User: What surface of the target does this nanobody cover? The target is a DUF1905 domain-containing protein from the Sinorhizobium/Ensifer group.

Target sequence: MAEFEFDAELWLYPGKGGWHFITLPADIAGQIRFLTEPKTRGWRSETVIARTGWTEWTTSIFPDKASGSFLLPVKAEVRRQEKLVAGQVVRIILMLNRA

Starting nanobody: QVQLVESGGGLVQPGGSLRLSCVASGFTLDSDELFQIGWFRQAPGKEREGLSRIFFGRDPITSYSDSVKGRFTISRDNAKNTVYLQMNSLKPEDTAVYYCARGELDAVYPGEYDYWGQGTQVTVSS

Advisor: It covers several strands and their neighbouring loops, a surface of aromatic side chains, threonines and some charged residues. The structures and binding changes described here are all computed, not measured. Numbering runs sequentially along each chain rather than by an antibody scheme. Each candidate edits the template, meaning the best binder so far.

User: How would you describe the impact of Leu34Tyr on binding?

Advisor: Strongly negative, the predictions say. In CDR1, Leu34 rests against target Tyr13, Trp19 and Phe21. Tyrosine may be too bulky there, but the candidate has no reliable pose to confirm that.

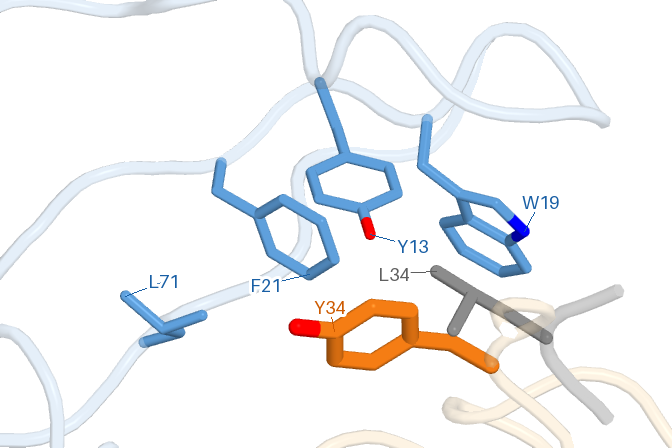
Leu34Tyr, with the old side chain gray, the new one orange, and target Tyr13, Trp19, Phe21 and Leu71 blue. The close-ups each come from a single predicted structure, whose polar contacts are dashed; the text counts only contacts that most of the models share.

User: Which direction does binding move with Val108Arg?

Advisor: Downward, as modelled. Val108 in CDR3 touches target Thr47, Thr58 and Thr59. With arginine the binder cannot be placed confidently; a long, charged side chain may fit these threonines poorly.

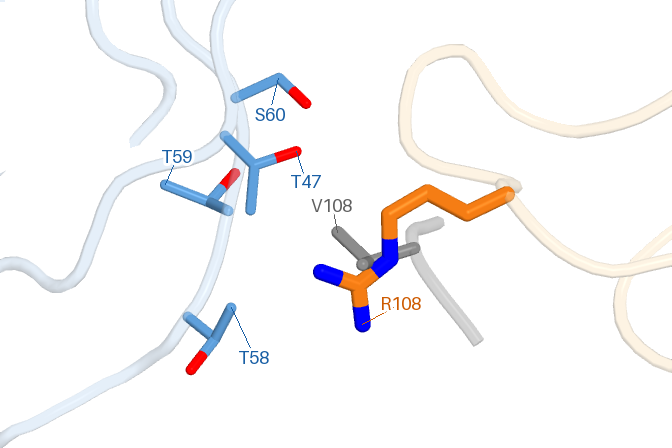
Val108Arg beside target Thr47, Thr58, Thr59 and Ser60.

User: Is binding preserved, improved, or reduced following Asp106Trp?

Advisor: Greatly reduced, by prediction. Asp106 in CDR3 lies against target Trp19 and Pro73. Tryptophan might crowd them, though its pose is too uncertain to tell.

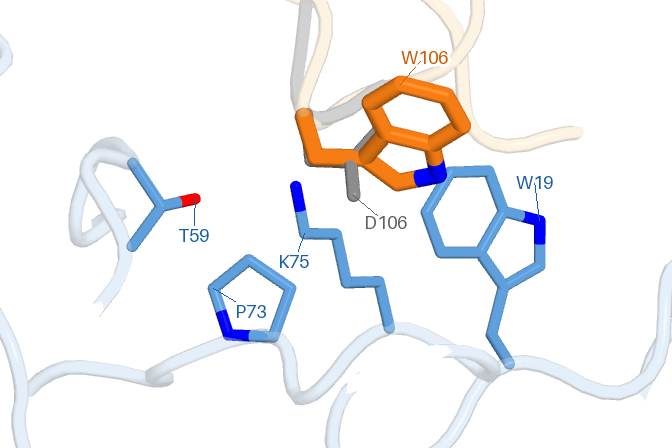
Asp106Trp with target Trp19, Thr59, Pro73 and Lys75.

User: What is the impact of Asp59Phe?

Advisor: Positive, according to the model. Asp59 in CDR2 only grazes target Asp64 and Lys65, whereas phenylalanine reaches target Phe21, Phe62 and Leu71. Covering that hydrophobic patch probably outweighs the lost contact between binder Phe40 and target Trp43. This becomes the template.

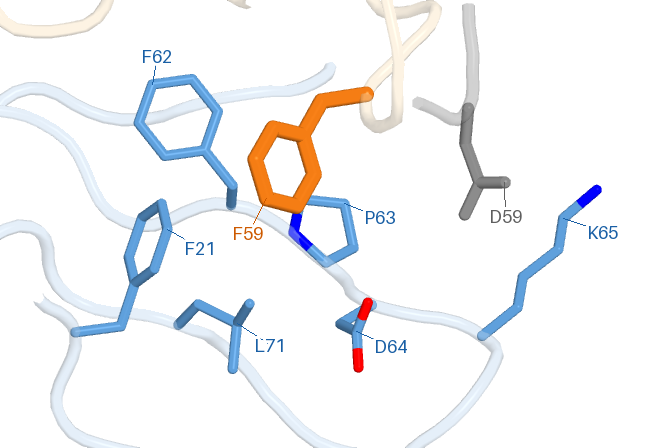
Asp59Phe near target Phe21, Phe62, Asp64, Lys65 and Leu71.

User: Which way does binding move with Leu34Trp and Phe59Ile together?

Advisor: Sharply downward, in the prediction. Both original side chains touch the aromatic patch around target Phe21, and no dependable pose emerges without them. Crowding at 34 or lost reach at 59 could be responsible.

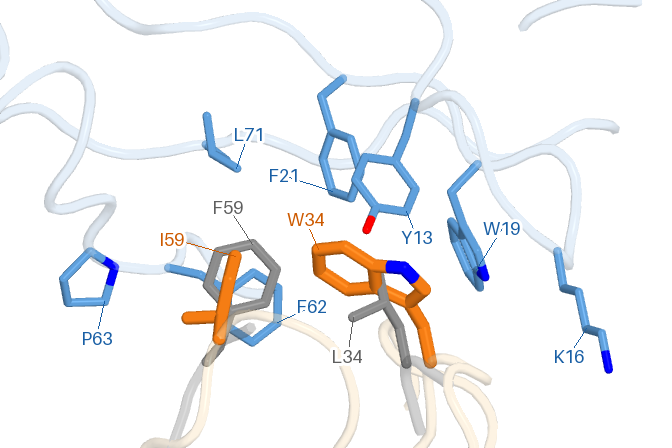
Leu34Trp and Phe59Ile among target Tyr13, Trp19, Phe21, Phe62 and Leu71.

User: Is binding preserved, improved, or reduced with Phe59Val?

Advisor: Predicted binding is much reduced. Valine keeps target Phe62 but loses Phe21 and Leu71, so it seems too short to span the patch.

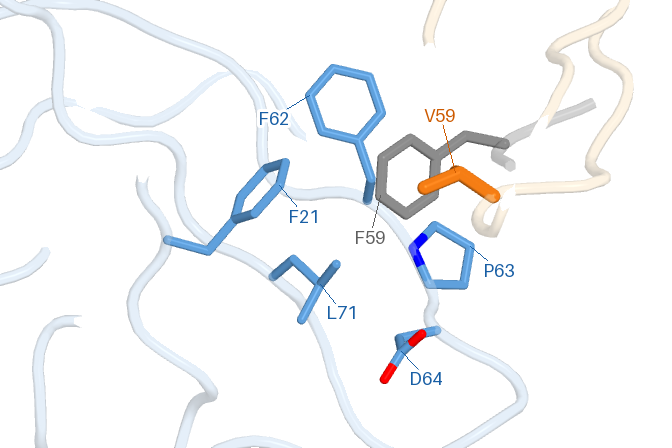
Phe59Val with target Phe21, Phe62 and Leu71.

User: How would you describe the impact of Leu105Tyr with Tyr109Gln?

Advisor: Negative, as computed. In CDR3, Tyr105 keeps leucine's contacts with target Trp19 and Phe62 but loses Phe21, while Gln109 gives up target Thr58. Binder Phe59 also leaves target Phe62, although binder Phe40 regains target Trp43. Either edit could cause the decline.

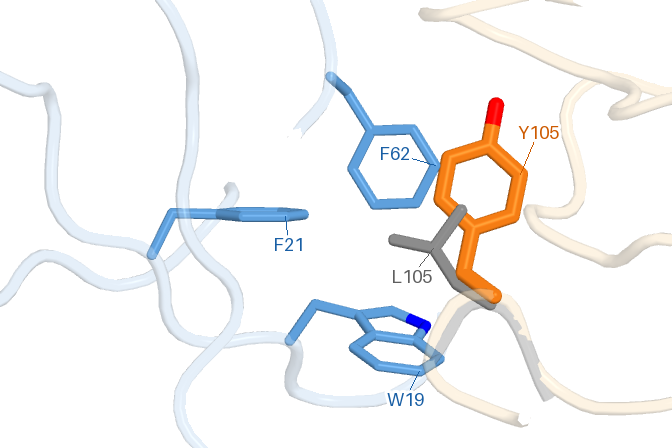
Leu105Tyr beside target Trp19, Phe21 and Phe62.

User: Which direction does binding take with Tyr109Phe?

Advisor: Upward, the model predicts. Both rings lean on target Thr58, so the contacts don't explain the gain, though the hydroxyl appears dispensable. Phe109 joins Phe59 in the template.

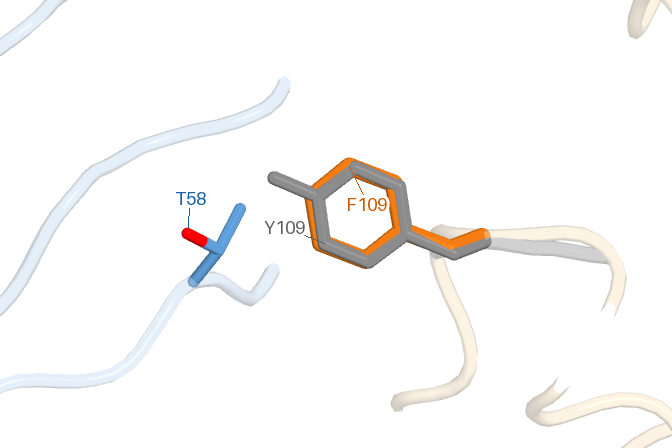
Tyr109Phe next to target Thr58.

User: Is binding preserved, improved, or reduced following Gln36Asn and Gly57Phe?

Advisor: Improved, by prediction. Binder position 36 has no lasting target contact either way. Gly57 in CDR2 has none either, but Phe57 settles against target Tyr13, Phe21, Phe62 and Leu71.

The pose shifts: binder Phe59 moves from that patch to target Trp43 and Lys65, and binder Arg53 gains a hydrogen bond to target Thr47. Binder Leu34 and Arg58 lose their contacts with target Phe21 and Tyr13, respectively. The new ring is a plausible cause of the gain, but neither edit is tested alone. Both enter the template.

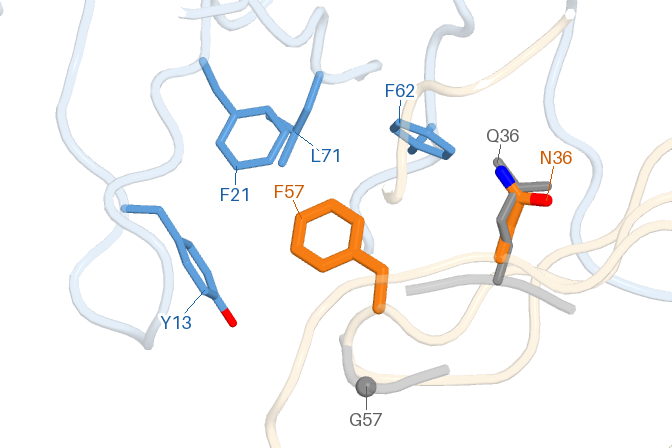
Gly57Phe and Gln36Asn, shown with target Tyr13, Phe21, Phe62 and Leu71.

User: What impact do Phe59Tyr and Val108Glu have?

Advisor: A strongly negative one, as modelled. Tyr59 hydrogen-bonds to the backbone of target Pro63 and Lys65 but leaves Trp43. Glu108 trades target Thr58 and Thr59 for a hydrogen bond to Thr47, and binder Asp106 loses target Trp19. The new bonds may not repay the cost of taking polar groups out of water, though each edit's share is unknown.

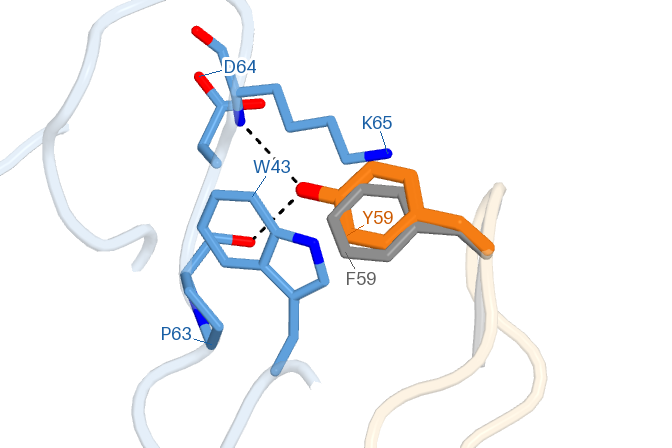
Phe59Tyr with target Trp43, Pro63, Asp64 and Lys65.

User: Where does binding go with Phe55Leu and Phe59Pro?

Advisor: Steeply downward, in the model. Phe55 in CDR2 covers target Ser45, Ser60 and Phe62, while leucine keeps only Phe62. Pro59 loses target Trp43 and Lys65. The pose shifts, and the salt bridge from binder Asp32 to target Lys16 breaks. Lost ring surface and proline's constrained backbone could both contribute.

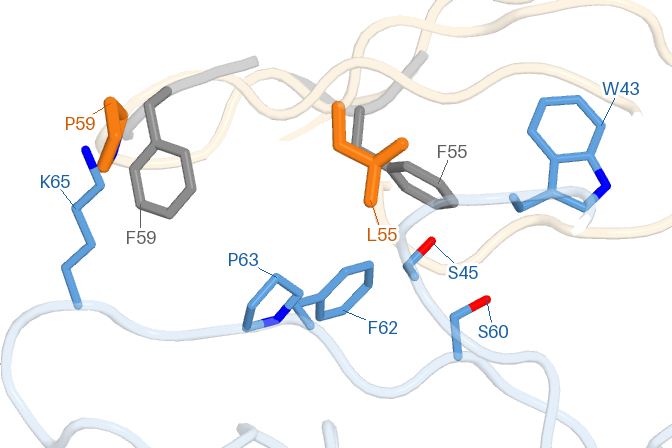
Phe55Leu and Phe59Pro near target Trp43, Ser45, Ser60, Phe62 and Lys65.

User: Do Phe57Leu and Phe59Asp preserve, improve, or reduce binding?

Advisor: They greatly reduce predicted binding. Of the target's hydrophobic patch, Leu57 retains only Phe62. Asp59 bonds to the backbone of target Lys65 but loses Trp43 and approaches the negatively charged Asp64. Poorer coverage and repulsion probably combine.

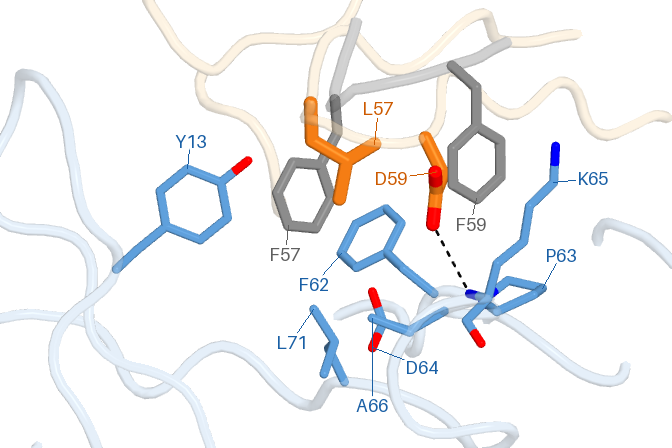
Phe57Leu and Phe59Asp among target Tyr13, Phe62, Asp64, Lys65 and Leu71.

User: How would you describe the impact of Phe57Ile?

Advisor: Very negative, by computation. Isoleucine holds target Phe21 and Phe62 but misses Tyr13 and Leu71. Binder Thr62, Ser63 and Tyr64 also lose contacts along target Arg44 and Ser45. Hydrophobicity alone seems insufficient at 57, where a broad, flat ring can bridge the patch.

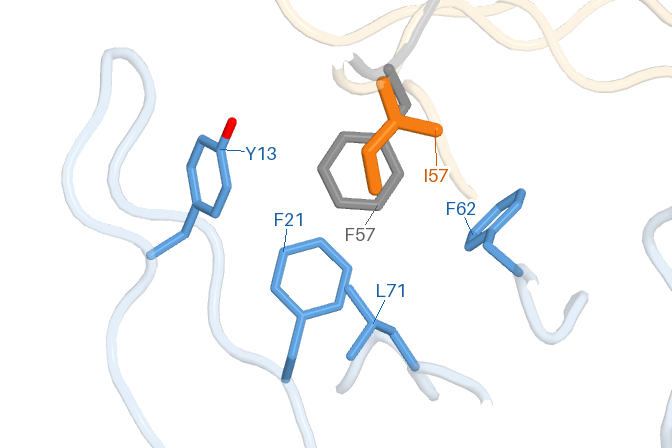
Phe57Ile beside target Tyr13, Phe21, Phe62 and Leu71.

User: Which direction does binding move with Asp106Ala?

Advisor: Far downward, the predictions suggest. Alanine still touches target Trp19 and Pro73, and the visible loss lies elsewhere, in binder Thr62's hydrogen bond to target Arg44. That hardly explains so large a drop. Aspartate's charge may complement nearby target Lys75, which would fit the tryptophan result too, but this is conjecture.

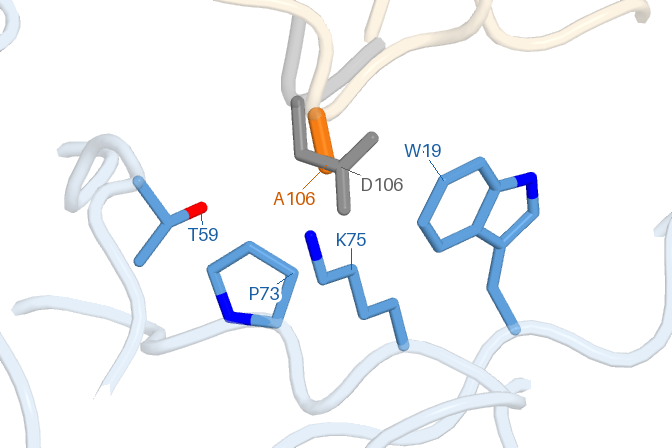
Asp106Ala with target Trp19, Thr59, Pro73 and Lys75.

User: Is binding preserved, improved, or reduced following Arg53Thr with Phe57Ile?

Advisor: Heavily reduced, as predicted. Thr53 lacks arginine's hydrogen bonds to target Thr47 and Ser60, and Ile57 touches only target Phe21. Binder Lys69 also comes near target Arg44, another positive charge. Since Phe57Ile alone is already very costly, the effect of Arg53Thr remains unclear.

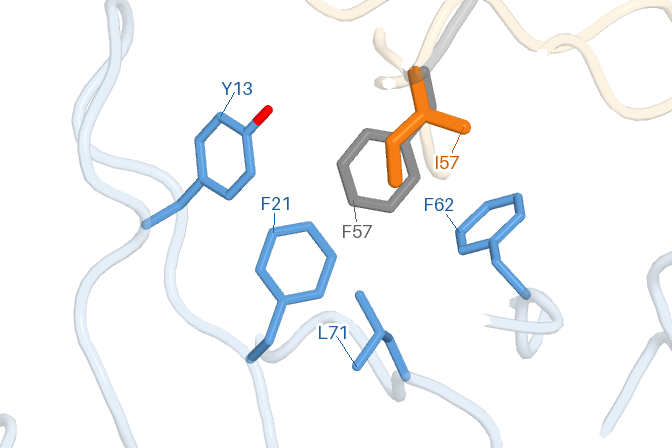
Phe57Ile shown with target Tyr13, Phe21, Phe62 and Leu71.

User: What is the impact of Phe59Asp on its own?

Advisor: Negative, in the model. Aspartate keeps target Lys65, loses Trp43 and sits close to Asp64, which probably repels it. The drop is smaller than when Phe57Leu accompanies it, suggesting that leucine at 57 carries its own cost.

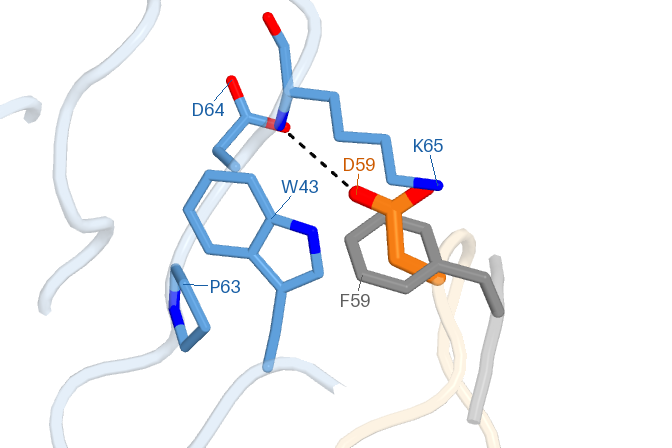
Phe59Asp beside target Trp43, Pro63, Asp64 and Lys65.

User: Which design comes out best overall?

Advisor: The template carrying Gln36Asn, Gly57Phe, Asp59Phe and Tyr109Phe. It is predicted to bind far better than the start, and its interface is modelled with confidence.

Final sequence: QVQLVESGGGLVQPGGSLRLSCVASGFTLDSDELFNIGWFRQAPGKEREGLSRIFFFRFPITSYSDSVKGRFTISRDNAKNTVYLQMNSLKPEDTAVYYCARGELDAVFPGEYDYWGQGTQVTVSS

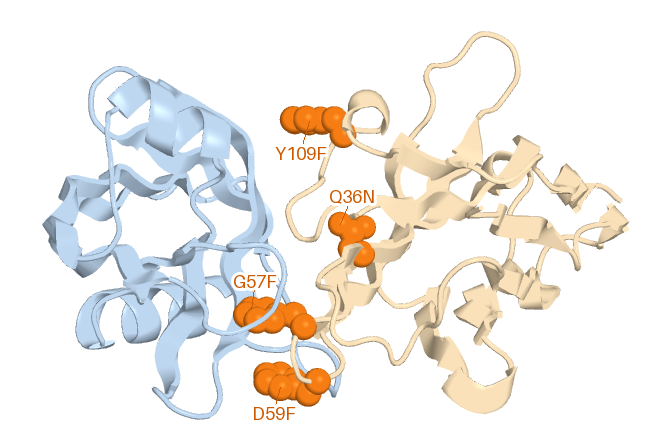
The whole final complex, with the target pale blue, the binder pale orange and the side chains that differ from the start as orange spheres.

User: So what does this target want from a binder?

Advisor: The predictions favor aromatic coverage from CDR2: Phe57 across target Tyr13, Phe21, Phe62 and Leu71, and Phe59 against target Trp43 and Lys65. Binder Phe55 adds a ring on target Phe62, and binder Arg53 reaches the hydroxyl-bearing target Thr47 and Ser60, though neither is edited alone.

Around that core, they favor medium-sized hydrophobic side chains, binder Leu34 and Leu105, against target Trp19, with the evidence for Leu105 coming only from a paired edit. They also prefer binder Asp106 beside target Trp19 and Pro73, and nonpolar binder Val108 and Phe109 on target Thr58.

They argue against large aromatics at binder position 34, replacing the aspartate at 106, long charged side chains at 108, aliphatic substitutes for the rings at 57 and 59, and negative charge near target Asp64.